An exposed β-strand edge offers a binder backbone hydrogen bonds, but water competes for them, and the surrounding side chains need suitable partners too. On the target here, an Asp23/Gls24 family envelope stress response protein from Streptomonospora, the strand carries both acidic and basic residues and lies beside a helix that mixes nonpolar side chains with arginines. All structures and outcomes below are model predictions, and none comes from an experiment.

Target sequence: MRVPRQRAEPAPAEERGRTDIGEDVVAGIAARAACEVSGVAGLTGGVGPGRSRRRVRVRARITGNGDTATLRLRLAVAYPRSVLEVSRRVRAHTAERVAYMTGMSVRRVDIEVAELVRGGRTE

Starting minibinder, 89 residues: QELTIRFPLDKKSSPEELKEMKRLINRAMDLYFEKMAKEEGIESPEELKKRVEIIFELDDFGESEEESYRRRQQLIRDQRRIVRFLENQ

Structure prediction before any mutation:
Amino acid sequence: MRVPRQRAEPAPAEERGRTDIGEDVVAGIAARAACEVSGVAGLTGGVGPGRSRRRVRVRARITGNGDTATLRLRLAVAYPRSVLEVSRRVRAHTAERVAYMTGMSVRRVDIEVAELVRGGRTE
Amino acid sequence: QELTIRFPLDKKSSPEELKEMKRLINRAMDLYFEKMAKEEGIESPEELKKRVEIIFELDDFGESEEESYRRRQQLIRDQRRIVRFLENQ
Repeated sequence: MRVPRQRAEPAPAEERGRTDIGEDVVAGIAARAACEVSGVAGLTGGVGPGRSRRRVRVRARITGNGDTATLRLRLAVAYPRSVLEVSRRVRAHTAERVAYMTGMSVRRVDIEVAELVRGGRTE
Repeated sequence: QELTIRFPLDKKSSPEELKEMKRLINRAMDLYFEKMAKEEGIESPEELKKRVEIIFELDDFGESEEESYRRRQQLIRDQRRIVRFLENQ
């Protein structure tokens, strides 16, 4: 007899839970920070529950005994905004917010520009 | 502090489409580097380029062939507009 697997398994409360929560927390902070940057647009090509134009997807990795974070972001940039300028501002702002909220330094930021969308300024 | 900018390109792209997209994106990035160096007044475009890595990455967008083709053609058109806009500033 097979047992149904309808419930999600809870993460262990100690080591796995701390590691997952830490990276997920950092990613959440970075995602919110990235959405605050002018020129970052919401992803439009995916299927999902939200339709926010400001959704950014972030993965974080924590190294250096918990002192260092590496971020990978997936976002859209509003055309004709400068992809370089927006990306540099995203890096700076996410690094600042992660450092302020967690004390971690952000060593690398890896930005995937998944979409270039028409901006909302005058166009 | 390191920055990498990744541009995903559709796996379904023809070699010609890939070449054209890379050409357009590289041209736009060069123009962005030039503009930013001028605005900052301290760094050359070469110095800014040393701080930023640009990577093209093939990706599966999970679309039908027709949807993929339409999106790729629209992206090429949009990139041509961006380059034209930047060249005319």

Mutations always refer to the binder. Each design is made from, and compared with, the working design, meaning the best so far.

## Design 1

Problem: What does Q1H+I5V+L48P do, changing the N-terminus, first strand and second helix?

Solution: It is predicted to destabilize the complex greatly, leaving no reliable binding mode. Valine shortens Ile5, which rests against target Leu84 and Ser87, and proline may disrupt the helix. Either could be responsible.

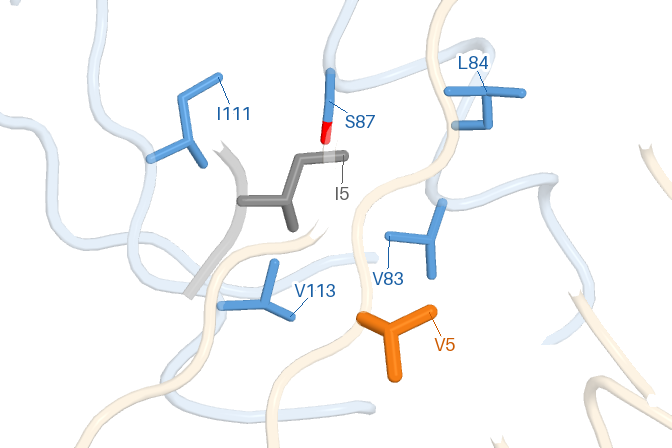
I5V overlaid on the earlier pose near target Leu84 and Ser87, with the old side chain gray, the new one orange and target residues blue. The close-ups each come from a single predicted structure, whose polar contacts are dashed; the text follows the consensus of the predictions, so the two can differ.

## Design 2

Problem: How does Q1G+L3Y, near the N-terminus, fare?

Solution: It is computed to be highly unfavorable, and the binder's placement becomes uncertain. Binder Gln1 only grazes the target, whereas Leu3 nestles among target Ser87, Arg88, Arg91, Val109 and Ile111, where tyrosine may fit poorly.

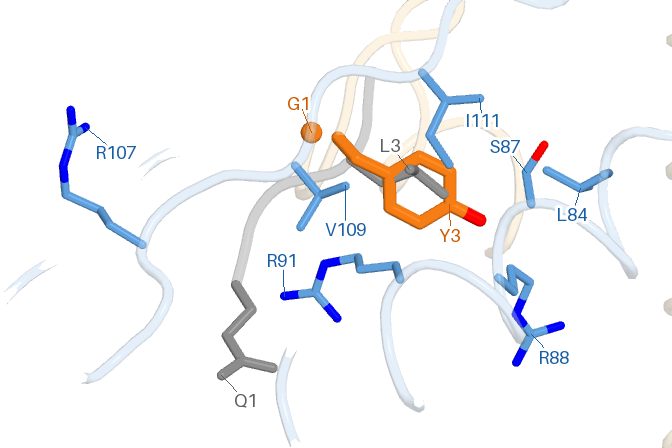
Q1G+L3Y with target Ser87, Arg88, Arg91 and Val109.

## Design 3

Problem: What follows from L3T+F7Y+F33M, in the first strand and first helix?

Solution: Affinity is expected to fall sharply, and no dependable complex emerges. Hydroxyl groups arrive at two nonpolar positions, Leu3 and Phe7, the latter facing target Val83 and Val113. Phe33 also gives up its ring beside target Leu84. Poorer hydrophobic packing is a plausible cause.

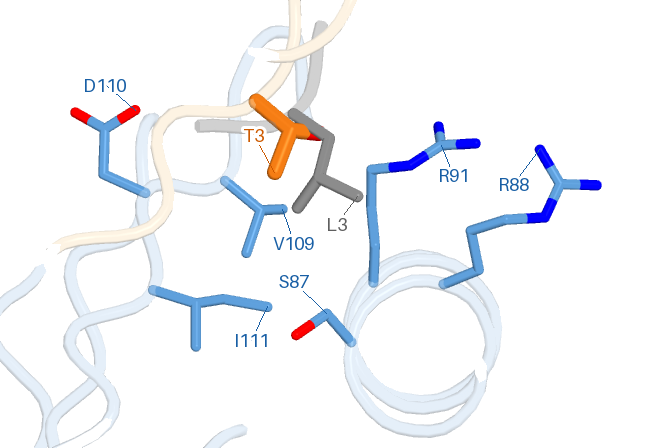
L3T with target Ser87, Arg88, Arg91 and Ile111.

## Design 4

Problem: What happens with F7V+V52M, one mutation in each strand?

Solution: The pair is predicted to destabilize the complex, and its geometry is unresolved. Valine may fall short of target Val83 and Val113, which Phe7 reaches, while methionine may crowd the spot where Val52 meets target Leu84.

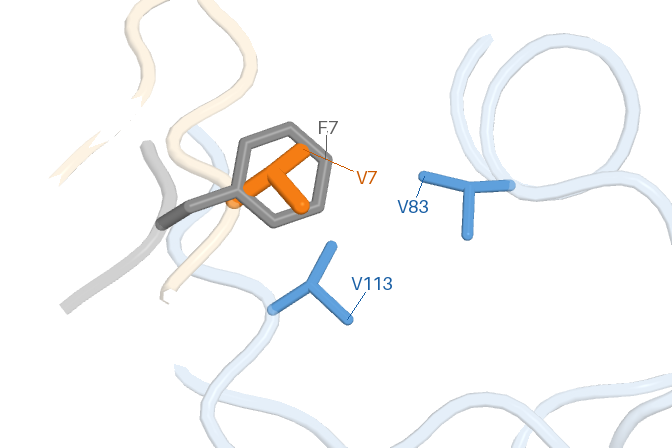
F7V with target Val83 and Val113.

## Design 5

Problem: How do the helix mutations Y32I+M36N+I82W compare?

Solution: They are computed to be unfavorable. Ile32 keeps target Leu84 but loses Ser82. Met36 lies against target Leu84, Glu85 and Arg88, whereas the shorter, polar Asn36 merely brushes the arginine. Position 82 trades target Tyr79 for target Pro80 and Arg81. Thinner coverage of the target helix may explain the result.

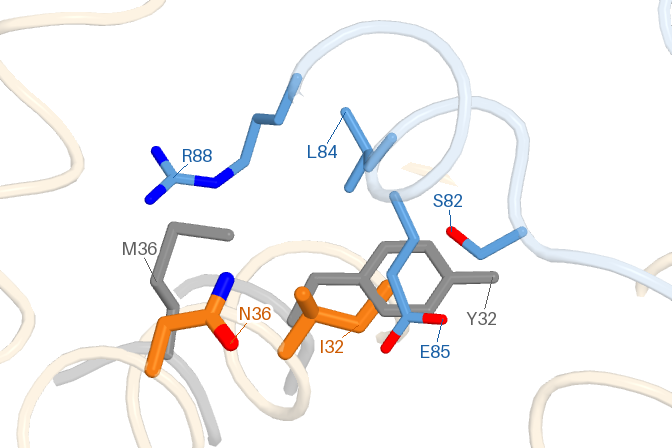
Y32I+M36N with target Ser82, Leu84, Glu85 and Arg88, the old binder overlaid on the new pose.

## Design 6

Problem: What is the effect of R6E+V52A+R81N, which replaces two arginines and a valine?

Solution: A large reduction in affinity is expected, with no trustworthy pose. Binder Arg6 forms a salt bridge with target Asp110, which glutamate would probably repel. Ala52 offers target Leu84 less surface. Any relief from removing binder Arg81 near target Arg118 appears insufficient.

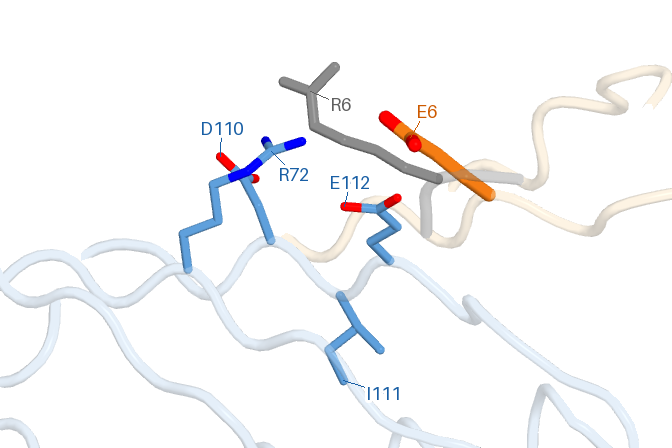
R6E with target Arg72, Asp110 and Glu112.

## Design 7

Problem: What does T4I do alone in the first strand?

Solution: It is predicted to destabilize the complex. Like threonine, Ile4 makes backbone hydrogen bonds to target Val109 and Ile111 and touches Asp110, and it adds packing against target Arg108. The contacts do not explain the loss, though these charged neighbors may prefer a hydroxyl.

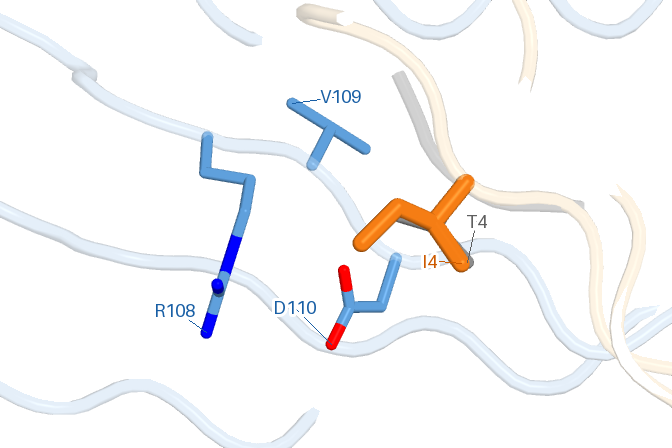
T4I with target Arg108, Val109 and Asp110.

## Design 8

Problem: How does P8I+D59E+Q74R, spanning both strands and the third helix, perform?

Solution: It is expected to enhance affinity and replaces the start as the working design. Ile8 keeps proline's contacts with target Glu112, Val113 and Ala114. It also has the backbone NH that proline lacks, and gains a backbone hydrogen bond to Val113. Binder Asp59 sits near the like-charged target Glu112, while the longer Glu59 forms a salt bridge with target Arg74. The binder's own Arg74 only skims target Leu116. Some packing by binder Leu3 and Val52 is lost, and no single mutation can be credited.

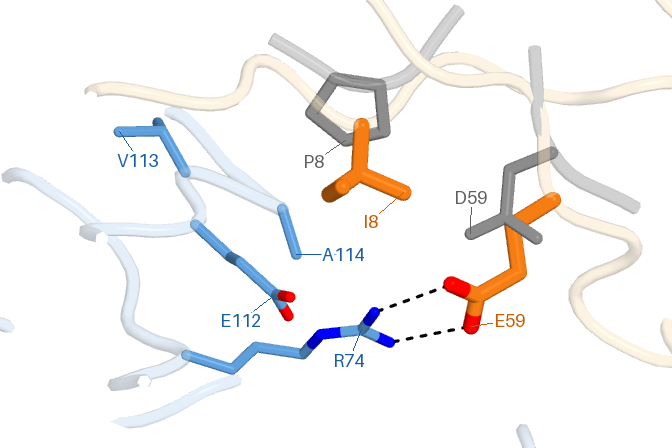
P8I+D59E with target Arg74, Glu112, Val113 and Ala114.

## Design 9

Problem: What about V52R+I82L, in the second strand and third helix?

Solution: The combination is computed to be unfavorable. Leu82 retains target Tyr79 and adds Pro80. Arg52, however, replaces a light touch on target Leu84 with a positive charge near target Arg88, making repulsion the likelier cause.

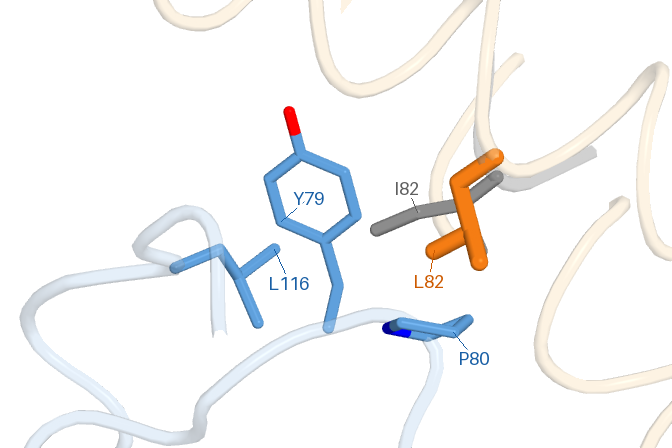
I82L with target Tyr79, Pro80 and Leu116.

## Design 10

Problem: What comes of M36F in the first helix?

Solution: It is expected to reduce affinity. Phe36 still meets target Leu84, Glu85 and Arg88, but binder Glu40 loses its salt bridge to that arginine, and binder Ile8 its packing against target Val113. The rigid ring may shift an interface that flexible methionine accommodates.

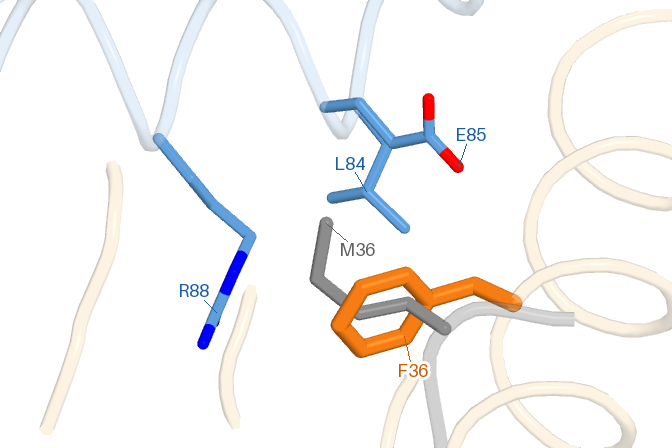
M36F with target Leu84, Glu85 and Arg88.

## Design 11

Problem: How does the complex respond to I5Y+M29I, in the first strand and first helix?

Solution: Strong destabilization is predicted, without a credible pose. Tyrosine may be too bulky where Ile5 meets target Ser87, and branched Ile29 may not reproduce methionine's fit against target Val83 and Leu84.

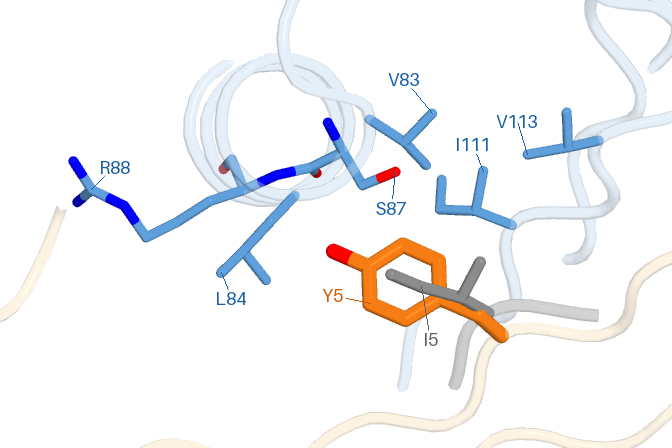
I5Y overlaid on the earlier pose near target Val83, Leu84, Ser87 and Ile111.

## Design 12

Problem: What does L3Q+I8W+M36N do to the same strand and helix?

Solution: It is computed to be very unfavorable, and the binder cannot be placed reliably. Polar amides replace Leu3 and Met36, which both cover the target helix, while tryptophan may overfill Ile8's place beside target Glu112 and Ala114. Their separate effects are unknown.

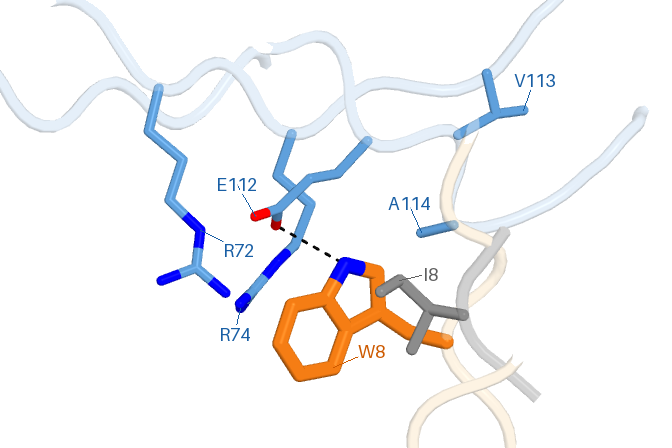
I8W with target Arg74, Glu112, Val113 and Ala114.

## Design 13

Problem: Where does I5Y+R6Y+M29E, adding two rings and an acid, lead?

Solution: Expected affinity drops steeply, and no clear arrangement emerges. Tyr5 adds bulk near target Ser87, Tyr6 cannot form arginine's salt bridge with target Asp110, and Glu29 puts charge where methionine meets nonpolar target Val83 and Leu84. Each could contribute.

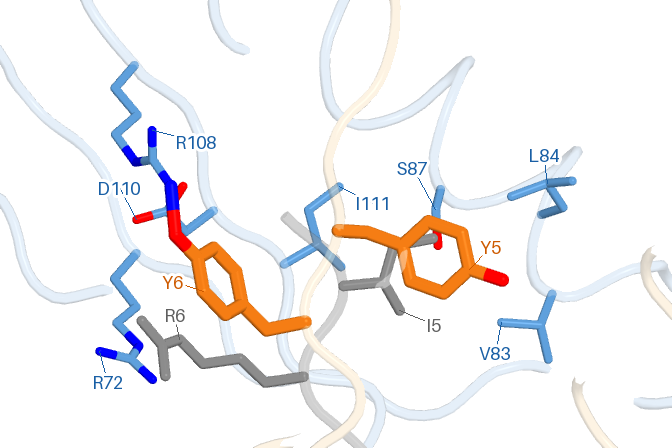
I5Y+R6Y with target Arg72, Ser87, Asp110 and Ile111.

## Design 14

Problem: How does the charge-preserving set L3M+I5Y+M29I fare?

Solution: It is predicted to destabilize the complex severely, leaving the new contacts unknown. Flexible methionine in place of Leu3, beside target Ser87, Arg88 and Arg91, does not rescue the two mutations shared with Design 11.

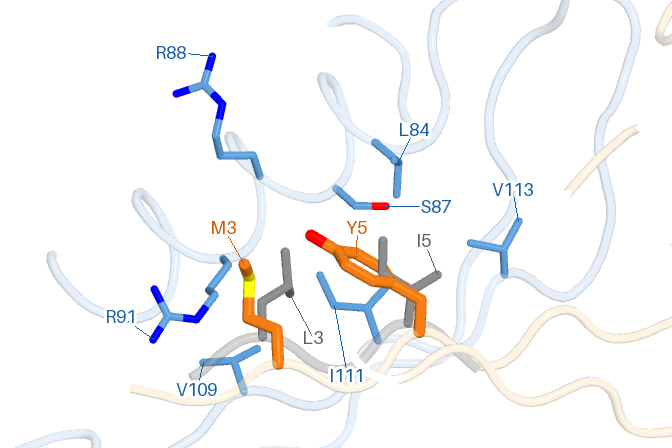
L3M+I5Y with target Leu84, Ser87, Arg88 and Arg91.

## Design 15

Problem: What results from E2V+I5N+M36W, in the opening loop, first strand and first helix?

Solution: The trio is computed to be strongly unfavorable, with no settled binding mode. Binder Glu2 makes only glancing contact, so suspicion falls on polar Asn5 near target Ser87 and bulky Trp36 near target Leu84 and Arg88.

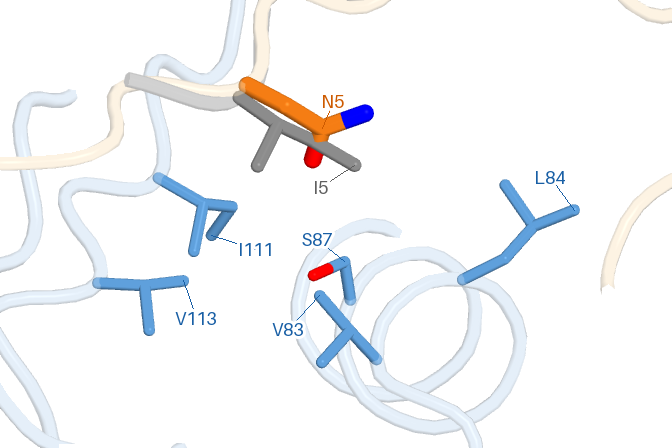
I5N overlaid on the earlier pose near target Val83, Ser87 and Ile111.

## Design 16

Problem: What if E2L+I5R+R81L redistributes the binder's charges?

Solution: This is expected to reduce affinity greatly, and the pose is indeterminate. Arginine may be hard to bury where Ile5 meets target Ser87. Every replacement of Ile5 accompanies a large predicted loss, although none is tested alone.

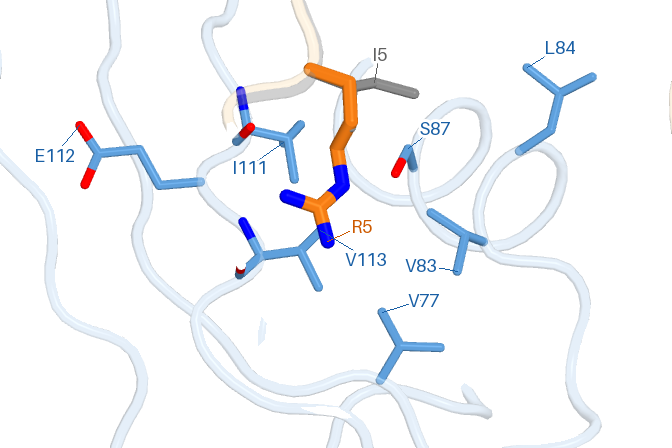
I5R overlaid on the earlier pose near target Val83, Ser87, Ile111 and Val113.

## Design 17

Problem: What does the first-strand mutation R6E do by itself?

Solution: It is predicted to destabilize the complex. Glu6 preserves the backbone hydrogen bonds to target Ile111 and Val113, but loses the salt bridge to target Asp110 and sits near target Glu112. These acids seem to matter more than arginine's proximity to target Arg72 and Arg108.

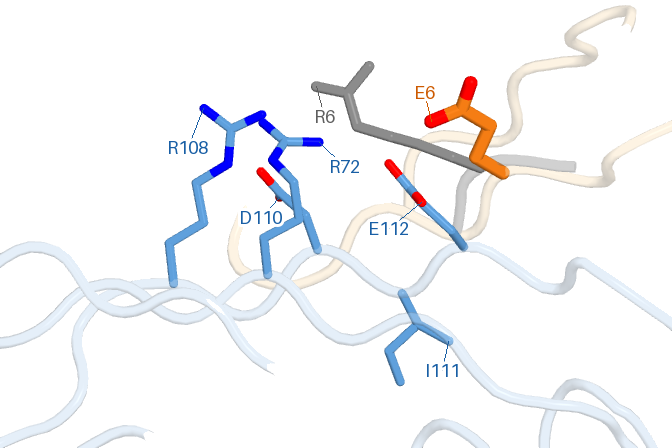
R6E with target Arg72, Arg108, Asp110 and Glu112.

## Design 18

Problem: How does Y32Q, in the first helix, compare?

Solution: It is predicted to stabilize the complex greatly and becomes the working design. Tyr32 lies across target Ser82, Val83 and Leu84 and hydrogen-bonds to the backbone of target Arg81. Gln32 instead bonds to Ser82 and the backbone of Val83 and Leu84. Its amide plausibly caps the start of the target helix, where backbone NH groups lack helical partners, and shedding the ring may also ease the fit.

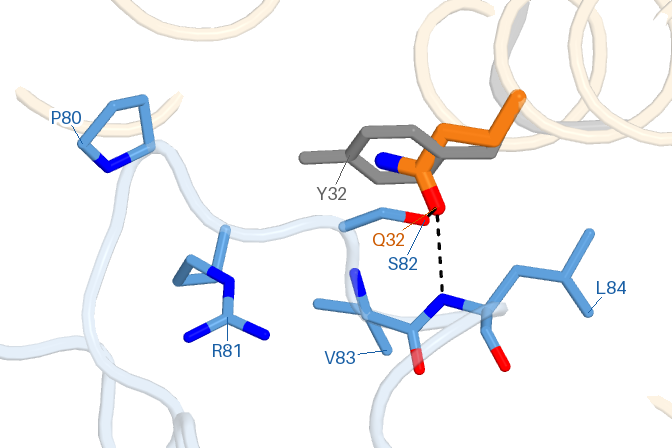
Y32Q with target Arg81, Ser82, Val83 and Leu84.

## Design 19

Problem: What happens when Q32L+Q79L turns two helical glutamines into leucines?

Solution: The pair is computed to be favorable and is carried forward. Leu32 gives up glutamine's hydrogen bonds but stays against target Ser82 and Leu84, so capping appears dispensable. Binder Leu79 packs against target Leu116, which Gln79 hardly reaches. Added nonpolar contact may outweigh the lost bonds, but neither leucine's contribution is isolated.

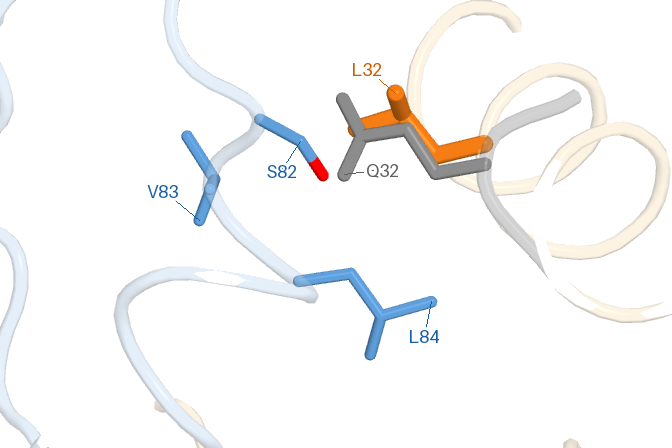
Q32L with target Ser82, Val83 and Leu84.

## What the predictions favor

Design 19 is the best overall. It differs from the start by P8I+Y32L+D59E+Q74R+Q79L and is computed to be far more favorable, with a confidently modelled interface.

Final sequence: QELTIRFILDKKSSPEELKEMKRLINRAMDLLFEKMAKEEGIESPEELKKRVEIIFELEDFGESEEESYRRRQRLIRDLRRIVRFLENQ

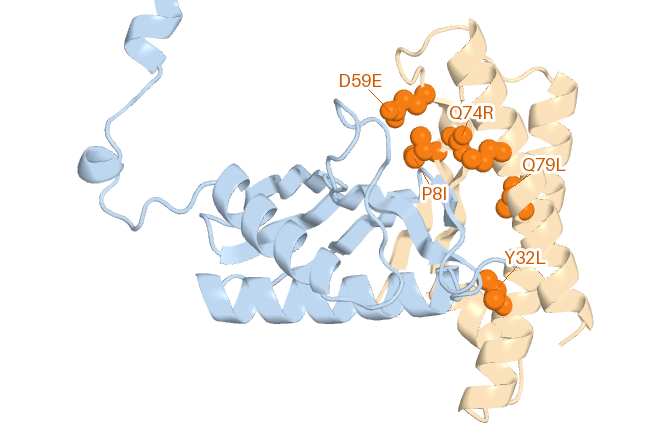
The final complex, with the target pale blue, the binder pale orange and side chains that differ from the start as orange spheres.

The predictions favor a binder strand that pairs with the backbone of target Ile111 and Val113 through positions 4, 6 and 8. Along it, they prefer polar Thr4 and positive Arg6 beside target Asp110, and retain nonpolar Leu3, Ile5, Phe7 and Ile8, although the evidence for those four comes from combined mutations.

Around target Leu84, the favored binder supplies nonpolar Met29, Phe33 and Val52, a flexible Met36, and a medium-sized glutamine or leucine at position 32. Farther out, binder Leu79 covers target Leu116 and binder Ile82 meets target Tyr79, while binder Glu40 and Glu59 pair with target Arg88 and Arg74, respectively.

Single mutations argue against isoleucine at binder position 4, glutamate at 6, tyrosine at 32 and phenylalanine at 36. With less certainty, the predictions also discourage replacing Leu3, Ile5 or Phe7, or placing a positive charge at position 52 beside target Arg88.